# Reviewing a minibinder against a Bifidobacterium longum ATPase

A tryptophan on a β-strand is the landmark of this site on an AAA superfamily ATPase from Bifidobacterium longum. Nonpolar side chains lie beside it, and several arginines surround the patch. The binder was a 91-residue miniprotein. All structures and binding effects described here were computed, and none has been tested by experiment.

Target sequence: MEGVYERHIKPVLHDFAGKPFEGLCREWMWRESAAGRLPFRARAVGRWWDRQDEIDVMAVDNASDAAIVGEGKFRNAPVDRSVLNLLRDRAARTGIGQRTYLLFSLGGFDQSLIDDAAASQSDVQLVGIDELFHE

Starting binder sequence: MKIEIELNPDDDEDDEEDLEEALEAFVAAVKLASASGPDAKFEFELPGGLTFKFEPGDSAEELRAFFKENVPEPMSDEDLAELESILEEFQ

This is the structural model for those sequences.
Amino acid sequence: MEGVYERHIKPVLHDFAGKPFEGLCREWMWRESAAGRLPFRARAVGRWWDRQDEIDVMAVDNASDAAIVGEGKFRNAPVDRSVLNLLRDRAARTGIGQRTYLLFSLGGFDQSLIDDAAASQSDVQLVGIDELFHE
Amino acid sequence: MKIEIELNPDDDEDDEEDLEEALEAFVAAVKLASASGPDAKFEFELPGGLTFKFEPGDSAEELRAFFKENVPEPMSDEDLAELESILEEFQ
């Protein structure tokens, strides 16, 4: 039973979840905003892109003085610091100086990211499967 | 250039169709457009299910016309002045 799921179902499920996963992440952000668990109440949630790169999940406050920017990985591998570093570079091109970063992952996170996110003044928040599907 | 509006009411909460909230969300979208480079695009959902898309080439007049056509209540003089100031920066 478990082997069939791991070999045949789980990989296909991740592929099917790619586009709905972005929508799920944005819906999660709206829910957390309404509950007061984000750094600010989101006024808009969506996508941002330019010629070079794309941010799939982004929220802004009242005057676009602050932003939350997110990157989701739909794979069974842990998200590492290189994903965060790239997201920081992309986010700088939005022109918004105050930024909080979200990393969404189906395969967990490296320990260094977990430690960073647990710091009391961290600008990074990690969203795993349990958080994403929690009501 | 297209600006799209889509309504998506939330069944679990009172409807928040406050003109002031819609104006604040619109102002935030315009300021993001001004802060980003000339090639930036974005597609954002606002409270109440409205969707705002921005592409290069949109003008302050197009945005102003869009707002007037899609927000039914008159704005206060203060809100209108703030909107106009922000739209001038966008150009």

In the starting model, the binder's first strand paired with the target's strand through backbone hydrogen bonds to V45, R47 and W49. The binder's first helix lay alongside, and the loop between them met the landmark tryptophan, target W48. Each substitution was made in the reference, meaning the best design up to that point, and compared with it.

## Trial 1: E13D

The E13D variant's predicted affinity for the target was maintained. This first-helix position made no steady target contact as either glutamate or aspartate, so shortening the side chain while keeping its charge had little to disturb. The starting design remained the reference.

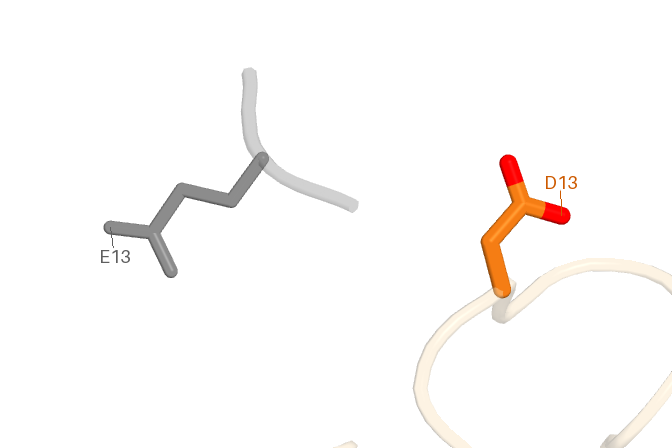
E13D, with the old side chain in gray and the new in orange; target residues, blue in these close-ups, are too distant to appear. Throughout, dashed lines are the polar contacts of just the one model drawn; some don't hold up in repeat predictions, and the text doesn't count them.

## Trial 2: E45W

Binding-wise, the E45W variant was predicted to be impaired. The binder's E45 had formed a backbone hydrogen bond with target V45 as part of the strand pairing. Tryptophan can make the same bond, so its bulk or the loss of charge may have been the problem, but the variant could not be placed reliably enough to tell. It was dropped.

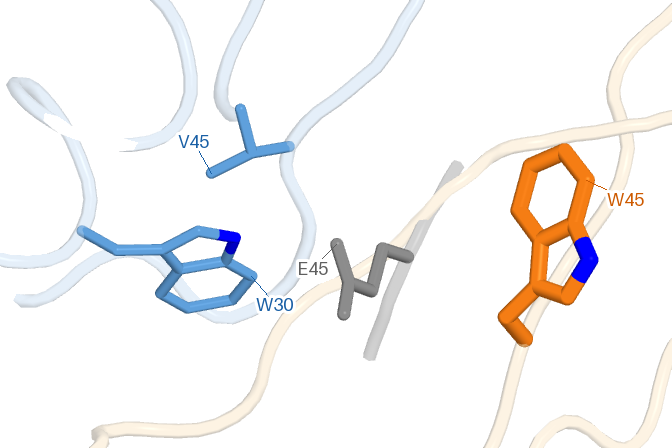
E45W laid onto the earlier design's pose, with target W30 and V45.

## Trial 3: L32V

For binding to the target, L32V was harmful in the prediction. From the binder's first helix, L32 had reached a nonpolar patch formed by target W48, M58 and I96. The variant's position on the target was uncertain. Valine is shorter and less comfortable in a helix, so it plausibly fitted this patch less well. Leucine stayed.

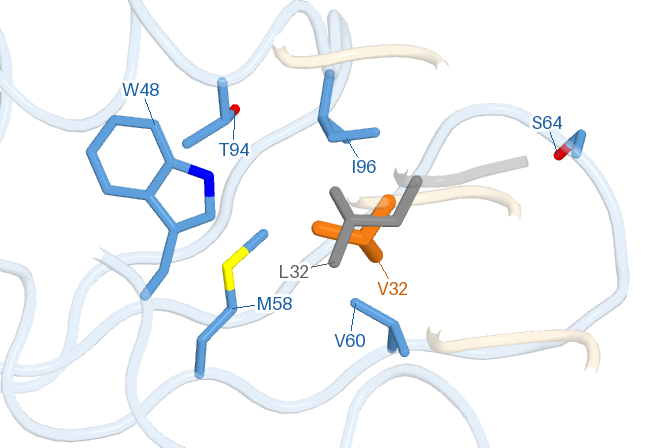
L32V with target W48, M58, V60, S64, T94 and I96.

## Trial 4: A40M

A40M seemed to diminish modeled affinity. The binder's A40, in the loop just before the first strand, had rested its methyl group against target W48. Methionine yielded no dependable model of the complex, perhaps because there was little room for a long side chain. The reference was unchanged.

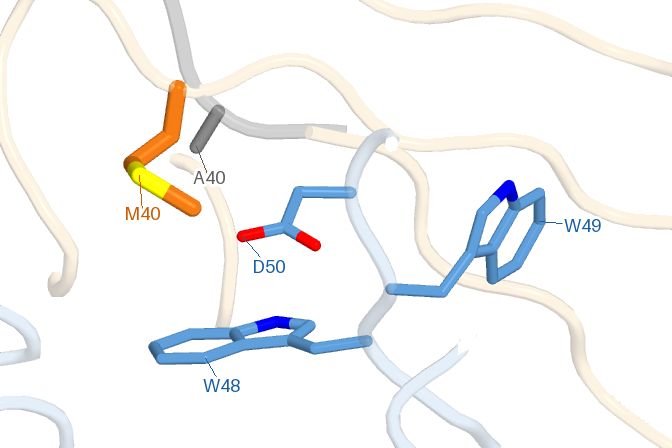
A40M beside target W48, W49 and D50.

## Trial 5: I3H

The I3H change was predicted to help binding. Neither residue at this loop position near the binder's N-terminus made steady contact with the target. Elsewhere, binder S36 came to rest against target T94, while binder D39 lost its packing with target R51 and binder F44 drew away from target V60. These mixed shifts did not explain the gain. I3H became the reference.

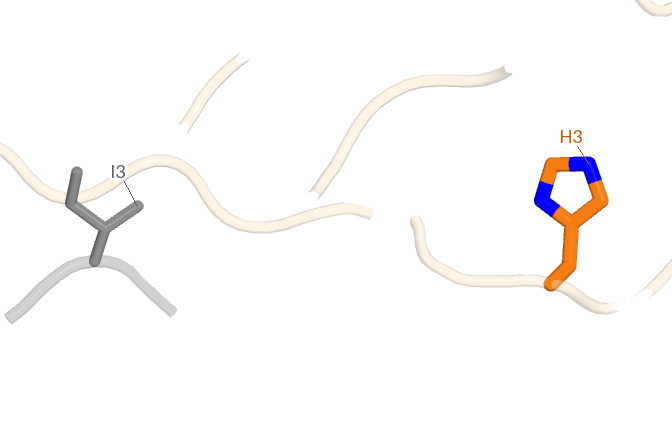
I3H, with the old binder laid onto the new pose and no target residue near enough to draw.

## Trial 6: E43W

The E43W variant was expected to bind less tightly than the reference. On the binder's first strand, E43 had formed a salt bridge with target R47 and lain against target W49. Tryptophan kept the backbone bond to R47 and spread over target R26, G46, R47 and W49, but gave up the salt bridge. Binder S36 also lost its packing against target W48 and T94.

The added surface apparently did not compensate for replacing a small acidic group beside an arginine and unsettling the loop. The substitution was not kept.

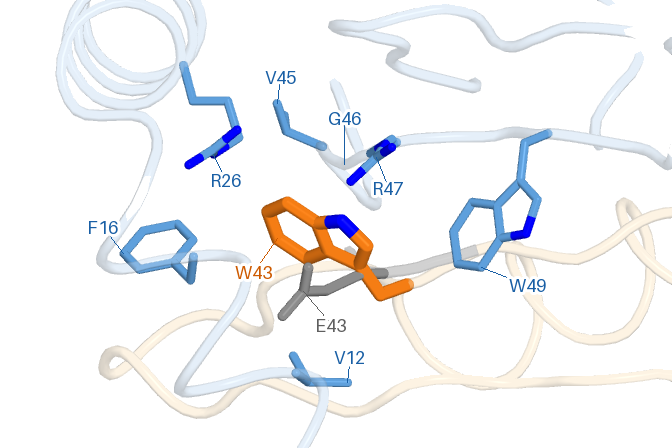
E43W, with the old binder laid onto the new pose, among target V12, F16, R26, V45, G46, R47 and W49.

## Trial 7: S36M

The S36M variant's computed affinity decreased. The binder's loop residue S36 had hydrogen-bonded to target W48 and the backbone of target T94, nestling against both. No trustworthy arrangement emerged with methionine, which is larger and lacks a hydroxyl. A small polar group probably suited this spot better, and serine was retained.

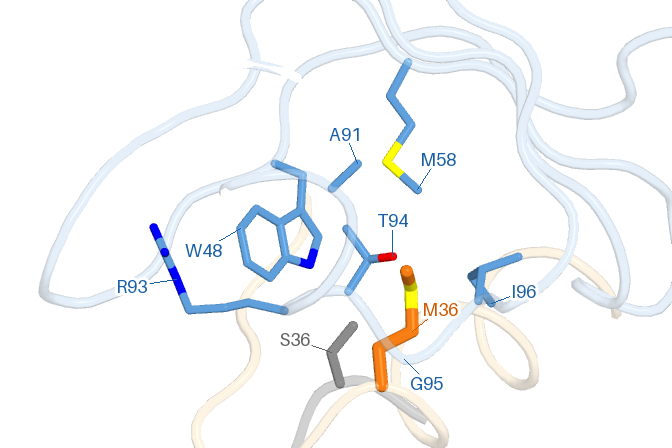
S36M laid onto the earlier design's pose, with target W48, M58, A91, R93, T94, G95 and I96.

## Trial 8: A29V

In predicted binding, the A29V variant was greatly improved. The alanine in the binder's first helix had made no steady target contact, and valine only grazed target A44. More changed nearby: binder E24 and V27 settled against target N62, and binder A28 against target R43. Binder A28 lost its backbone hydrogen bond to target S64, while binder S36 lost its packing with target W48 and its bond to the target's T94 backbone.

So light a touch seemed too little to account for the gain, and the added bulk may instead have reseated the helix. A29V joined I3H in the reference.

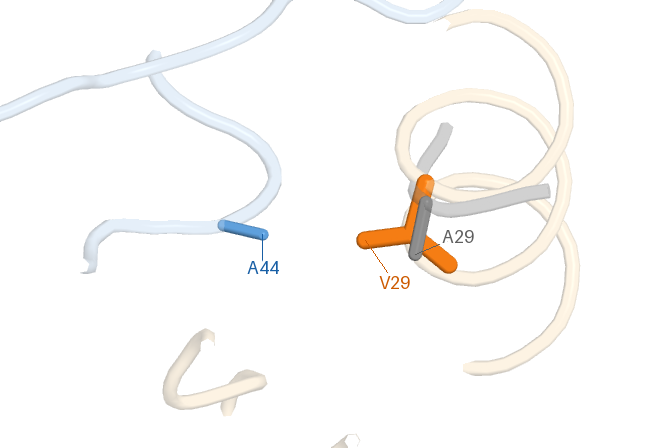
A29V next to target A44.

## Trial 9: E24Q

For predicted binding, E24Q was inconsequential. In the binder's first helix, E24 had lain against target R43 and N62 and formed a salt bridge with R43. Glutamine kept the packing and exchanged the salt bridge for a hydrogen bond to N62. One polar interaction apparently offset the other. The reference kept glutamate.

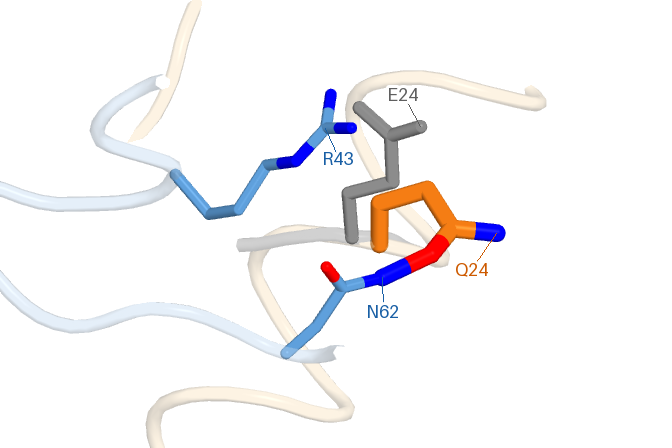
E24Q, with the old binder laid onto the new pose, near target R43 and N62.

## Trial 10: A25R

A25R appeared to diminish predicted affinity sharply. The binder's A25, on the first helix, had sat against target R43. Arginine only brushed that residue, and binder A28 lost contact with target D61. A long, positive side chain facing another arginine likely caused both crowding and repulsion. It was discarded.

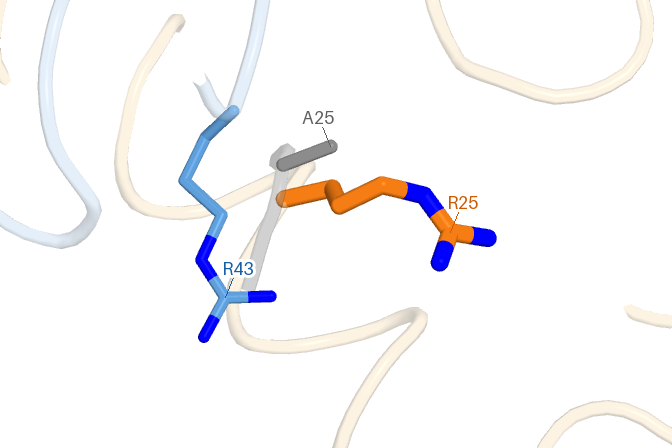
A25R facing target R43.

## Trial 11: A40G

The A40G change was neutral for modeled binding. Alanine's packing against target W48 gave way to glancing contacts with target W48, W49 and D50, and binder F44 gained contact with target R47. Taken with A40M, this suggested that being small mattered more at this loop position than the methyl group itself. Alanine stayed in the reference.

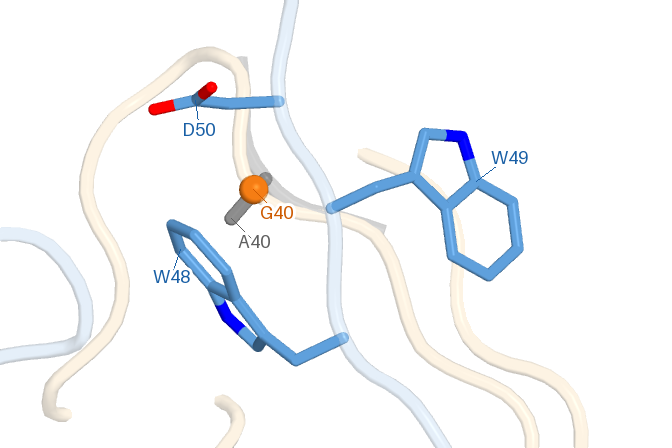
A40G alongside target W48, W49 and D50.

## Trial 12: F44W

The F44W variant was predicted to bind far less tightly than the reference. From the binder's first strand, F44 had covered target A44, V45, G46, M58 and V60. Glycine and alanine leave a low surface on which a phenyl ring can lie closely. The larger indole may not have fitted, although the modeled complex was too uncertain to show how. Phenylalanine was retained.

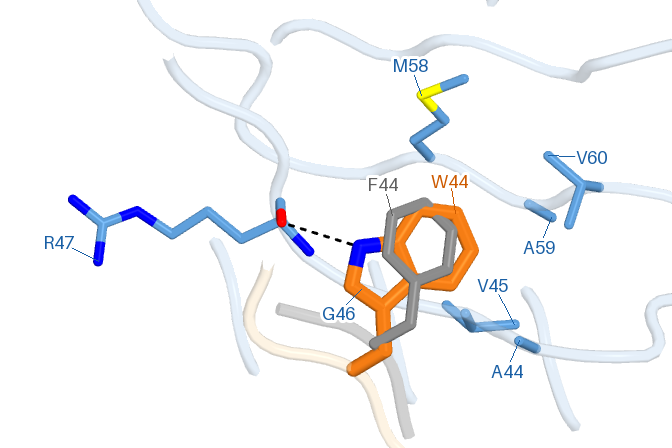
F44W with target A44, V45, G46, R47, M58, A59 and V60.

## Trial 13: L46F

The L46F variant's predicted affinity increased. Both leucine and phenylalanine at this first-strand position made only faint contact with target W30, R43 and A44. Elsewhere, binder E24 gained a salt bridge with target R41, and binder A28 lost contact with target R43. The ring may have adjusted how strand and helix sat together, but its own contacts offered no explanation. L46F was carried forward with I3H and A29V.

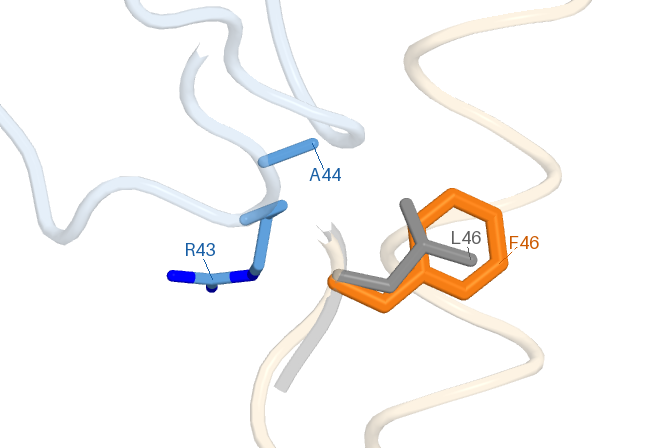
L46F near target R43 and A44.

## Trial 14: A40L

Binding-wise, the A40L variant was severely impaired in the prediction. Where the binder's alanine had met target W48, leucine left the complex without a well-defined placement. Methionine had also fared poorly while glycine was tolerated, which pointed to a size limit in this loop. The substitution was rejected.

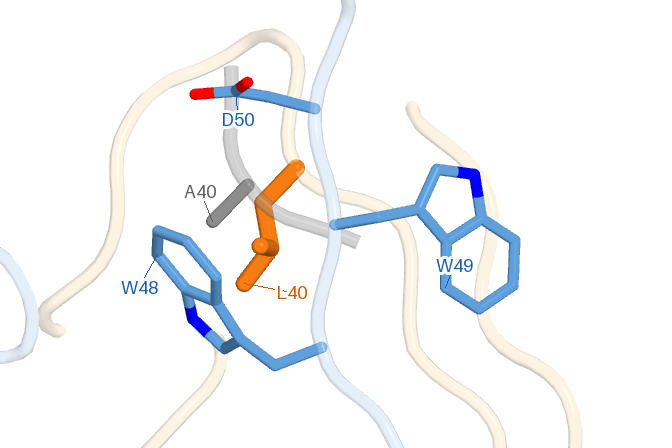
A40L beside target W48, W49 and D50.

## Trial 15: A28R

For binding to the target, A28R was computed to be very harmful. The binder's A28, on the first helix, had fitted against target V60, D61 and N62. Arginine kept the V60 contact, hydrogen-bonded to the backbone of target S64 and formed a salt bridge with target D65.

Its neighbors rearranged, however. Binder E24 lost its salt bridges with target R41 and R43, and binder V27 left target N62. New contacts from binder E21 and A25 to target R43, and a hydrogen bond from binder E24 to target N62, did not make up the difference. The larger residue probably displaced the helix, and alanine was kept.

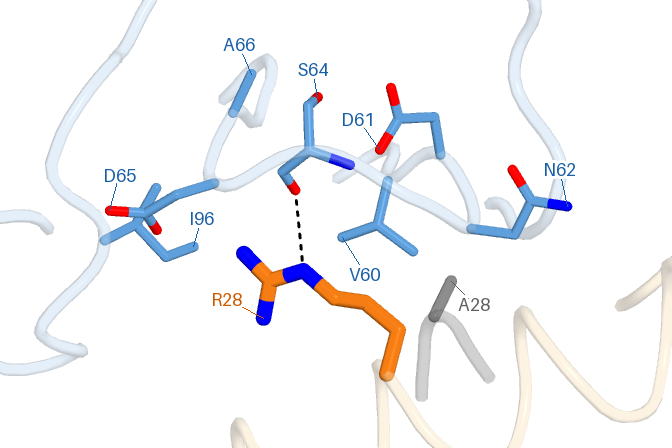
A28R among target V60, D61, N62, S64, D65, A66 and I96.

## Trial 16: A28N

A28N seemed to reduce predicted affinity greatly. Asparagine touched target N62 and hydrogen-bonded to its backbone, but lacked alanine's contacts with target V60 and D61. Binder A25 gained contact with target R43, yet binder E24 lost its salt bridge with target R41, and both E24 and V27 lost their packing against target N62. As with arginine, a new polar bond apparently could not replace a close fit. The reference stood.

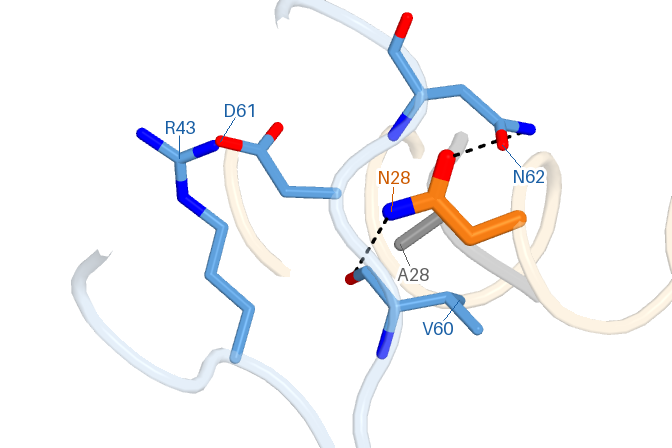
A28N with target R43, V60, D61 and N62.

## Trial 17: E43D

The E43D change was predicted to be neutral for binding. In this reference, binder E43 had its backbone bond to target R47 and its contact with target W49, but no salt bridge. Aspartate kept both interactions, lay against R47 and formed a salt bridge with it. Either acid thus seemed to serve where tryptophan had not, with the salt bridge itself adding little. Glutamate remained.

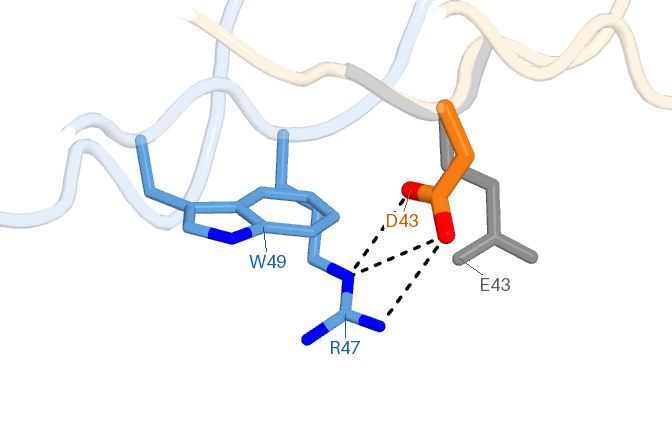
E43D beside target R47 and W49.

## Trial 18: L32R

The L32R variant was expected to bind much more weakly than the reference. The binder's leucine had occupied the patch of target W48, M58 and I96, and with arginine no credible bound arrangement was found. Burying a charge among nonpolar groups is costly. Together with L32V, the result suggested a need for both leucine's shape and its hydrophobicity. It was not carried forward.

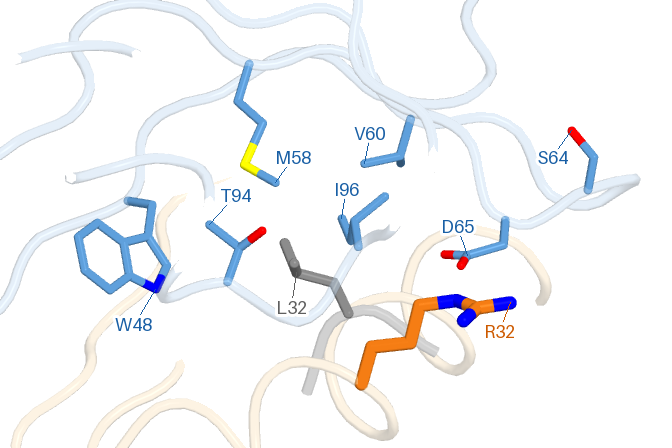
L32R with target W48, M58, V60, S64, D65, T94 and I96.

## Trial 19: A35R

The A35R variant's modeled affinity was maintained. Late in the binder's first helix, A35 had touched target G95. Arginine kept that contact, extended along target I96 and formed a salt bridge with target D65. The position evidently had room, but the cost of desolvating and ordering a flexible side chain may have canceled any benefit. The reference was unchanged.

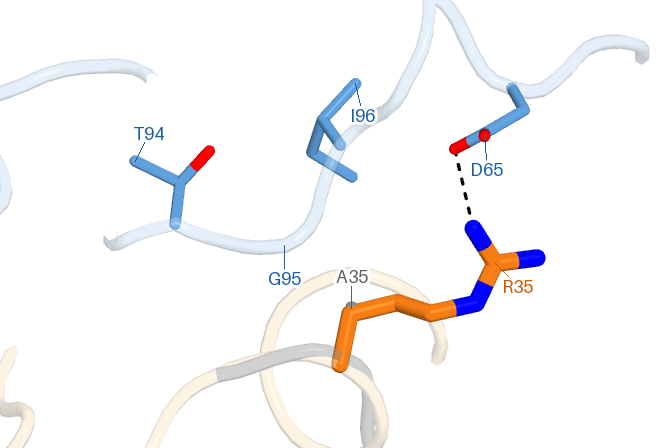
A35R near target D65, T94, G95 and I96.

## The resulting design

The best design carried I3H, A29V and L46F. It was predicted to bind far better than the start, and its interface was modeled with confidence.

Final binder sequence: MKHEIELNPDDDEDDEEDLEEALEAFVAVVKLASASGPDAKFEFEFPGGLTFKFEPGDSAEELRAFFKENVPEPMSDEDLAELESILEEFQ

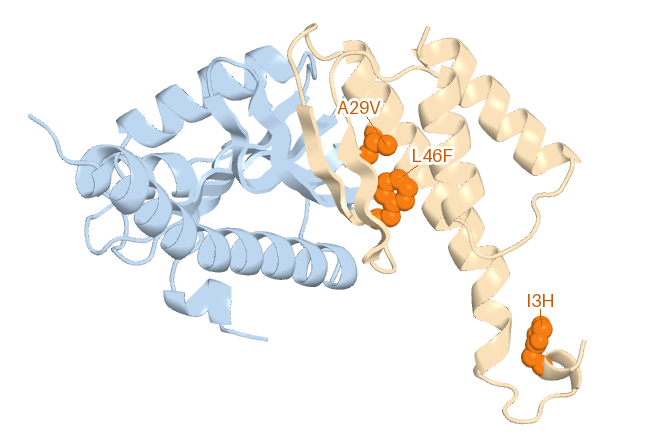
The whole final complex, with the target in pale blue, the binder in pale orange and the side chains that differ from the start as orange spheres.

## What this target wants from a binder

The predictions favored a binder strand paired with target V45, R47 and W49 through the backbones of binder E45, E43 and K41, with a helix closely seated beside it. At the nonpolar center, they favored binder L32 against target W48, M58 and I96, and binder F44 over the surface around target G46. Even the related residues tried there, valine and tryptophan respectively, lowered predicted affinity.

Close approaches favored small binder residues: alanine at 25 and 28, serine at 36, and alanine or glycine at 40. Polar positions were more flexible, accepting glutamate or glutamine at binder 24 and either acid at binder 43. Binder 35 had room for arginine, without a predicted gain.

The models argued against bulk at the tight positions, arginine facing target R43 or the nonpolar patch, and tryptophan at binder 43 or 45. A new salt bridge or hydrogen bond was no guarantee of progress. The predicted gains came from slightly larger nonpolar residues at the margin, binder V29 and F46, and from the unexplained effect of binder H3, all of which left the central side chains as they were.